# Ranking minibinder variants against a DUF1579 domain-containing protein

The target is a DUF1579 domain-containing protein from Alphaproteobacteria.

Target sequence: MTDRTLDPALIGIWLLPGQPQTYEITGDGSYYIAEPEEPLQFADGGAQMIWGGRSYTRVIGEGETHIGTWREDATGDGWDFTVDHAYTILSASDGSGETFTGIWALRNEDTSLWTCEKQAEIETDGAHLTFVTPSAERLTYGYAIDEGILTLLDPDTWQELTRYISAERMVRSAAG

Starting binder sequence: PDFKKMTFQALALYLTQNLPNPNFPVDLAKEGFKILREKLEKHKSTKKERAFRQVAAEYEKFIS

Co-folded model of the target and the binder:
């Protein structure tokens, strides 16, 4: 295992043109996809939660808060939200061994719940960017960062595959 | 790449990263999407359905 310092230019929030999601690379080398926030409502004194139009039944916890453990009624999936702004999804009948974790935040005066799900760890050697999934699968690309644009490249031909645009660059351009 | 040997999550990530490229091979896109759907149907979950819908939206743009 090689100790590698993450290229600081990778850290930040990235956008793909034409997609509603945002993508974040954090300083610890985690790669996240942020979902749009969705409306959050409670019923039956907090025994039920409606989030993004989906119904959830509380398993652990109490009160009108998303904190605790829930069963998603339509799928049987478990969700666990903790006070440290983390969540975990527990699949009801998934034999694959896949786990899903992420970060949450309450938005819009606590009336919506935003989630940001970890997709991979990233590694770099300065020329290649590798996405390592929780199951240790590796997706390797060439990469270049220039003026707030992160370009993924075919690792064999160096042909451009995908361009990410920095959210910071987008805000500065709109302001200027 | 052998899509059948990949997990759902890895295949979904791969397609998300490659489908925005109009030069991505159509045969790989079709095979990848077909196998992603098969993996979803075998082990349905809310997370897989959300990721699948995202990939499906990109796939429809790509094939159109």
């Amino acid at each position: 295992m090689t100790d590698r310092t993450l290229d600081p230019a990778l850290i930040g929030i990235w956008l793909l043109p034409g997609q509603p999601q945002t993508y974040e690379i954090t300083g610890d080398g985690s790669y996240y996809i942020a979902e749009p926030e969705e409306p959050l409502q409670f019923a039956d004194g907090g025994a039920q939660m409606i989030w993004g139009g989906r119904s959830y039944t509380r398993v652990i916890g109490e009160g009108e808060t998303h904190i605790g453990t829930w069963r998603e009624d339509a799928t049987g999936d478990g969700w666990d939200f903790t006070v440290d702004h983390a969540y975990t999804i527990l699949s009801a009948s998934d034999g694959s061994g896949e786990t899903f974790t992420g970060i949450w935040a309450l938005r819009n005066e606590d009336t919506s719940l935003w989630t940001c799900e970890k997709q991979a760890e990233i590694e770099t050697d300065g020329a290649h960017l590798t996405f390592v999934t929780p199951s240790a699968e590796r997706l390797t690309y060439g990469y270049a960062i220039d003026e707030g644009i992160l370009t993924l490249l075919d690792p064999d031909t160096w042909q451009e595959l995908t361009r990410y645009i920095s959210a910071e660059r987008m805000v500065r351009s709109a302001a200027g | 790449p052998d899509f059948k040997k990949m997990t759902f999550q890895a295949l979904a990530l791969y397609l998300t990263q490659n489908l925005p490229n109009p030069n991505f091979p159509v045969d790989l896109a079709k095979e990848g999407f077909k196998i992603l759907r098969e993996k979803l149907e075998k082990h349905k979950s809310t997370k897989k359905e959300r990721a699948f819908r995202q990939v499906a939206a990109e796939y429809e743009k790509f094939i159109s």

All structures and binding effects here come from computation rather than experiment.

1. What does p.Leu13Phe do in the binder's first helix? Computed binding drops sharply, so the starting design remains the incumbent, the best so far. Leu13 rests against target Phe131 and Leu139. The variant cannot be placed reliably, perhaps because a rigid ring crowds this hydrophobic patch.

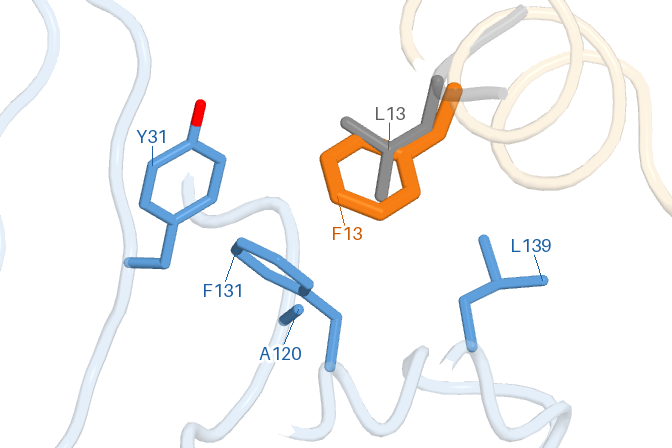
Binder p.Leu13Phe near target Phe131 and Leu139, with the old side chain gray, the new one orange and target residues blue. Each close-up shows one of several predicted models, with close polar atoms joined by dashes; the description keeps to bonds found in a majority of the models.

2. How does p.Arg50Lys fare in the third helix? It ranks better and becomes the incumbent. Both side chains touch target Glu35 and lie near the like charge of target Arg54, but lysine adds a salt bridge to target Glu38, which plausibly explains the gain.

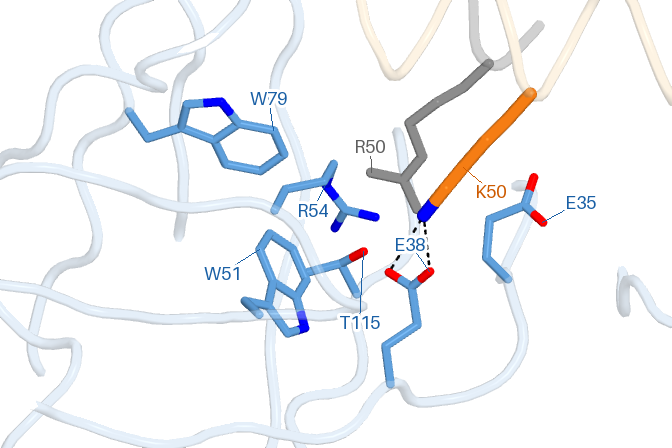
Binder p.Arg50Lys near target Glu35, Glu38 and Arg54.

3. What about p.Gln54Glu, one turn further along? It is predicted to bind far worse and is dropped. Binder Gln54 contacts target Gln21 and hydrogen-bonds to target Tyr23. No dependable complex emerges for glutamate, whose charge may be repelled by nearby target Glu35.

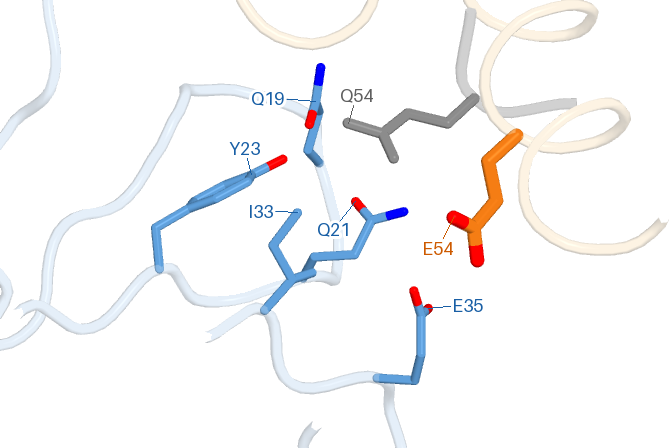
Binder p.Gln54Glu near target Gln21, Tyr23 and Glu35.

4. What follows when p.Lys50Gly removes a side chain? Computed binding goes down, and lysine stays. The contacts with target Glu35 and Glu38 vanish, and new ones elsewhere, including a hydrogen bond from binder Thr46 to target Arg54, apparently fail to compensate. Glycine may also loosen the helix.

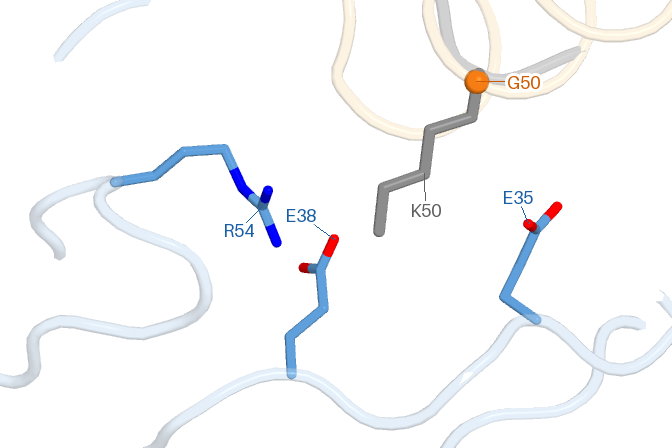
Binder p.Lys50Gly near target Glu35, Glu38 and Arg54.

5. How do two loop mutations, p.Thr7Tyr + p.Pro20Met, compare with the incumbent? They rank far worse and are discarded, with the binder's placement uncertain. Thr7 hydrogen-bonds to target Glu137 through both side chain and backbone, while Pro20 only grazes target Leu161 and Thr162. Losing threonine's bonds could matter, but this round cannot separate the mutations.

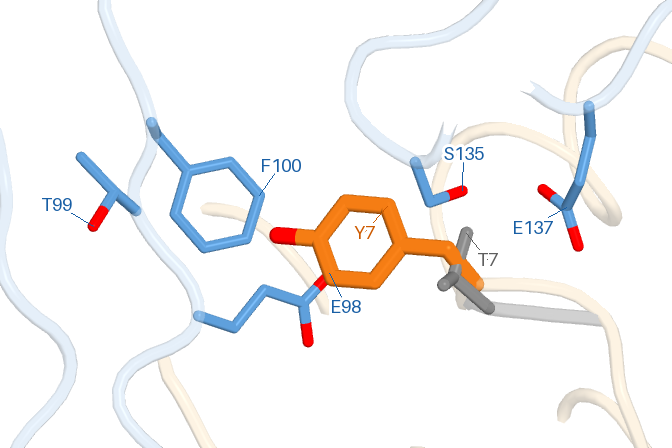
Binder p.Thr7Tyr, overlaid on the earlier pose, near target Glu98 and Glu137.

6. What is the effect of p.Ala10Asp in the first helix? Computed binding falls steeply, so alanine stays. Its methyl group fits against target Thr133 and Glu137. Aspartate would put one acid beside another, a likely penalty, although there is no trustworthy model of its contacts.

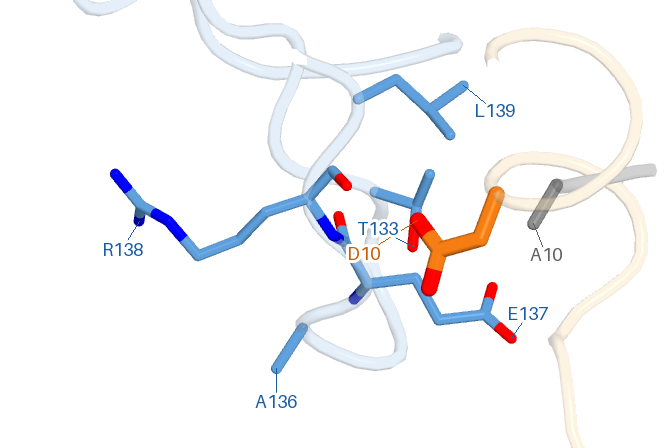
Binder p.Ala10Asp, overlaid on the earlier pose, near target Thr133 and Glu137.

7. Does p.Lys44Tyr, in the loop before the third helix, make a difference? It ranks far worse and is set aside. Lys44 has no consistent partner on the target, and the variant has no reliable placement, so the contacts do not explain this result.

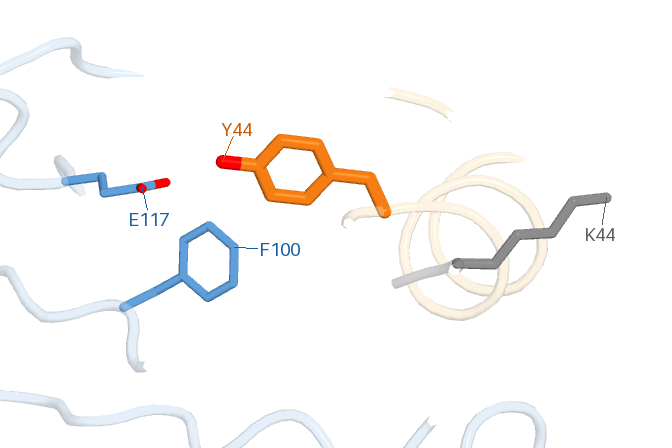
Binder p.Lys44Tyr, overlaid on the earlier pose, near target Phe100 and Glu117.

8. Where does p.Leu13Tyr land? It is predicted to bind much worse, leaving the incumbent in place. Leucine nestles among target Tyr31, Phe131 and Leu139. Tyrosine yields no convincing arrangement and, like phenylalanine, may be too bulky for that space.

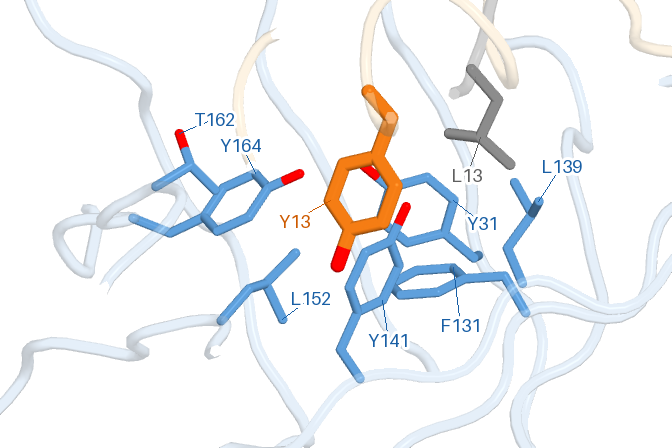
Binder p.Leu13Tyr, overlaid on the earlier pose, near target Tyr31, Phe131 and Leu139.

9. What happens with p.Leu13Ser + p.His43Gln? Computed binding is about unchanged, and the incumbent holds. The binder, however, sits differently. Ser13 leaves the hydrophobic patch to touch target Leu16 and hydrogen-bond to the backbone of target Pro17. Loop residue 43 trades its hydrogen bond with target Asp94 for one to the backbone of target Gln119. The tie therefore says little about serine in the original pose.

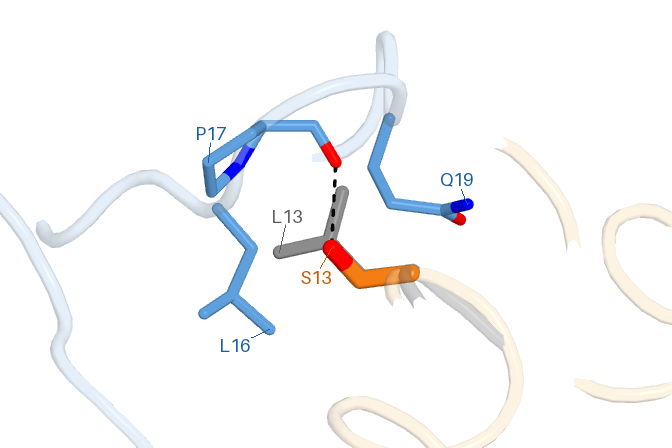
Binder p.Leu13Ser near target Leu16, Pro17 and Gln19, with the old binder overlaid on the new pose.

10. And how does p.Leu13Lys do? It ranks far worse and is not kept. The binding geometry becomes uncertain, but burying a charge where leucine meets target Tyr31, Phe131 and Leu139 would probably be costly.

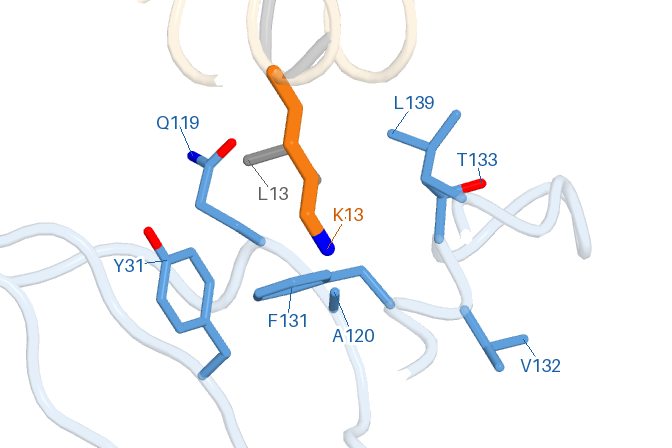
Binder p.Leu13Lys, overlaid on the earlier pose, near target Tyr31, Phe131 and Leu139.

11. What comes of p.Gln9Ser + p.Ala10Asp in the first helix? The pair is predicted to bind worse and is dropped. Residue 9 gives up target Phe100 and Glu117 for a hydrogen bond to target Glu98. Asp10 hydrogen-bonds to target Thr133 and Ser135 but lies near the negative target Glu137, which loses its bonds to binder Thr7. The decline is milder than in round 6, suggesting that serine helps accommodate aspartate.

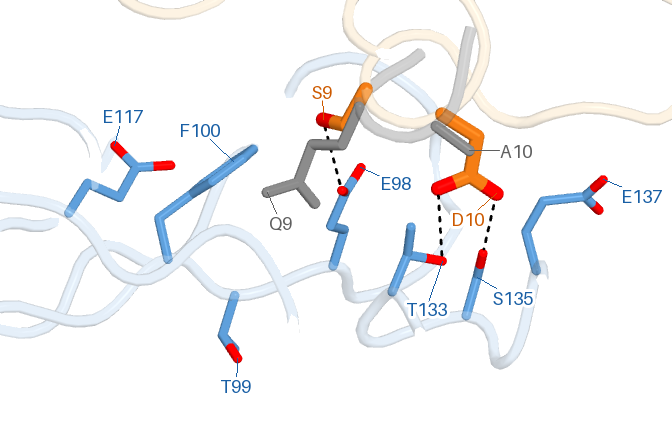
Binder p.Gln9Ser + p.Ala10Asp near target Glu98, Thr133, Ser135 and Glu137.

12. Does p.Leu13Phe behave differently now that the binder carries Lys50? No, computed binding again goes far down, and leucine stays. Its packing against target Tyr31, Phe131 and Leu139 gives way to an uncertain placement, reinforcing the inference that shape matters here alongside hydrophobicity.

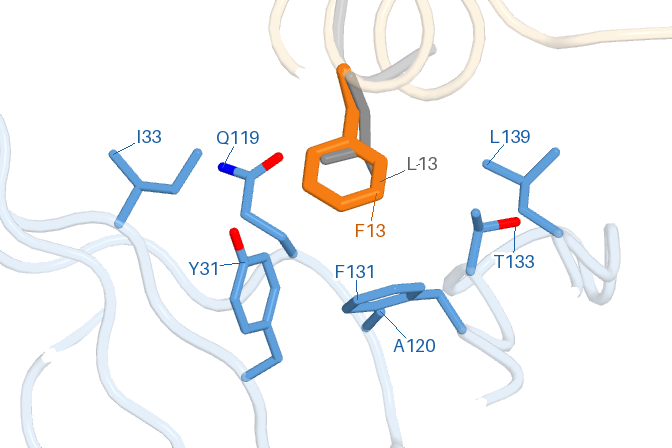
Binder p.Leu13Phe near target Tyr31, Phe131 and Leu139.

13. How does p.Tyr14Ile + p.His43Lys rank? Far worse, so neither mutation carries forward. In the first helix, Ile14 touches target Leu139 as tyrosine does. Lys43 lies against target Ser93 and Asp94 but lacks histidine's hydrogen bond to the latter. The missing ring, the missing bond or both could be responsible.

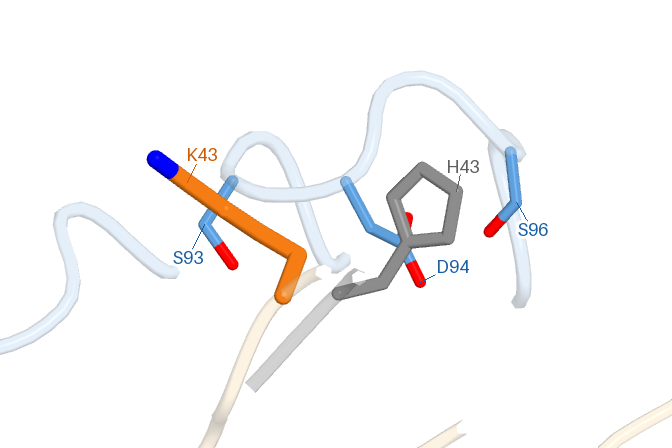
Binder p.His43Lys near target Ser93, Asp94 and Ser96.

14. What does p.Gln54Arg do in the third helix? Computed binding goes up, making this the incumbent. Arginine keeps the contact with target Gln21 and exchanges a hydrogen bond to target Tyr23 for a salt bridge with target Glu35. Together with round 3, this suggests that the site prefers a positive partner.

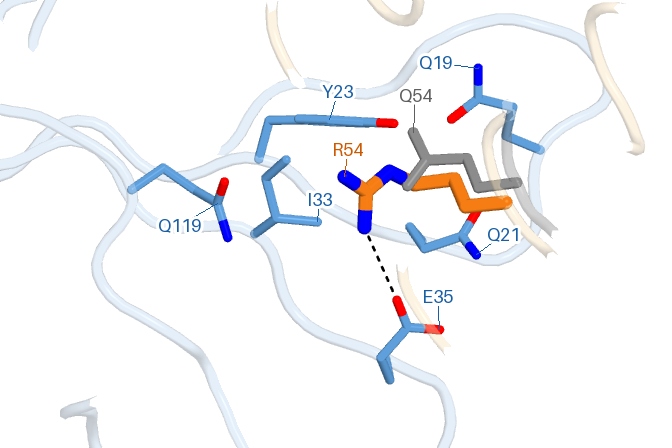
Binder p.Gln54Arg near target Gln21, Tyr23 and Glu35.

15. What about p.Ala10Glu + p.Lys48Arg, spanning the first and third helices? This variant is predicted to bind far worse and is discarded. Glu10 presses an acid against target Glu137, while Arg48 loses lysine's salt bridges to target Asp94 and Glu98 and merely brushes target Phe100. Binder Thr7 and Phe8 also lose backbone hydrogen bonds to the target. Either mutation could account for the fall.

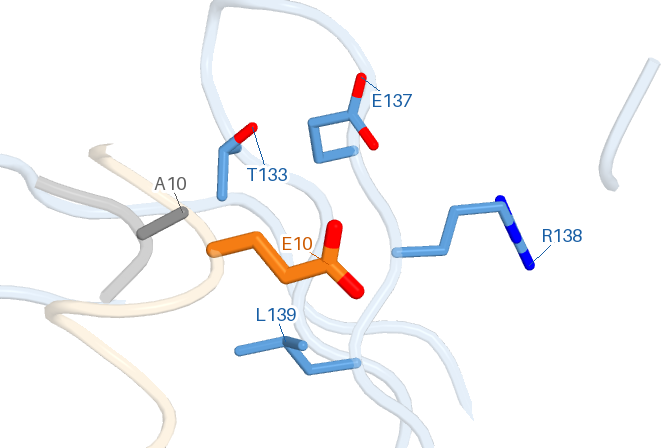
Binder p.Ala10Glu near target Thr133, Glu137 and Leu139.

16. How does the loop mutation p.Pro20Ser turn out? It ranks worse, and proline stays. Serine replaces packing against target Thr162 with hydrogen bonds to that residue and the backbone of target Leu161, but binder Leu13 loses touch with target Tyr31. Proline's rigidity may be worth more than the added bonds.

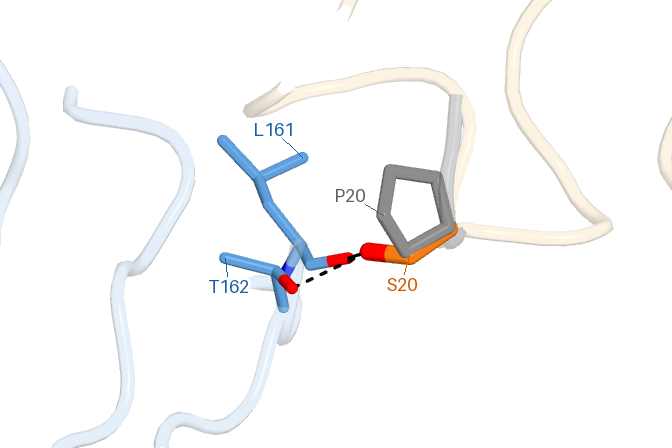
Binder p.Pro20Ser near target Leu161 and Thr162.

17. What results from p.Lys47Gly + p.Lys50Arg in the third helix? The pair is predicted to bind better and becomes the incumbent. Gly47 gives up lysine's packing on target Trp79 and Tyr87, hydrogen bonds to target Tyr87 and Thr115, and salt bridge with target Glu117. Arg50 leaves target Glu35 and Glu38 to lie against Trp79 and hydrogen-bond to Thr115. Removing Lys47 may open room for arginine, which would reconcile this result with round 2, but neither mutation can take sole credit.

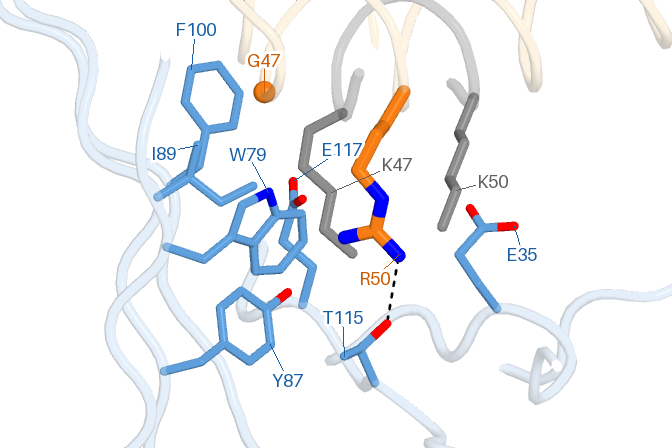
Binder p.Lys47Gly + p.Lys50Arg near target Trp79, Tyr87, Thr115 and Glu117.

The round 17 design is the best overall, ranking far better than the start with a confidently predicted interface. Because position 50 returns to arginine, its net change is p.Lys47Gly + p.Gln54Arg.

Final binder sequence: PDFKKMTFQALALYLTQNLPNPNFPVDLAKEGFKILREKLEKHKSTGKERAFRRVAAEYEKFIS

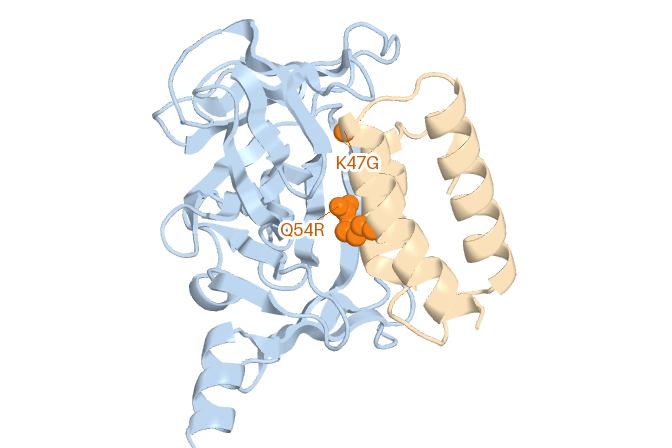
The whole final complex, with the target pale blue, the binder pale orange and side chains that differ from the start as orange spheres.

What does this target want from a binder? Around the first helix, the predictions favor Leu13 against target Tyr31 and Leu139, with a small, uncharged Ala10 and a hydrogen-bonding Thr7 beside target Glu137. Binder Gln9 meets target Glu98 and Phe100, binder Tyr14 touches target Leu139, and Pro20 is preferred over serine in the following loop. Binder Gln17 and Asn18 hydrogen-bond to target Tyr141, though neither is varied.

Along the third helix, the predictions favor well-placed positive side chains: Lys48 by target Asp94, Arg54 by target Glu35, and Arg50 against target Trp79 when paired with Gly47. With Lys47 present, lysine ranks better at 50.

The predictions disfavor acids at binder positions 10 and 54, aromatic rings or lysine at 13, glycine at 50 and, for reasons the contacts leave open, tyrosine at 44.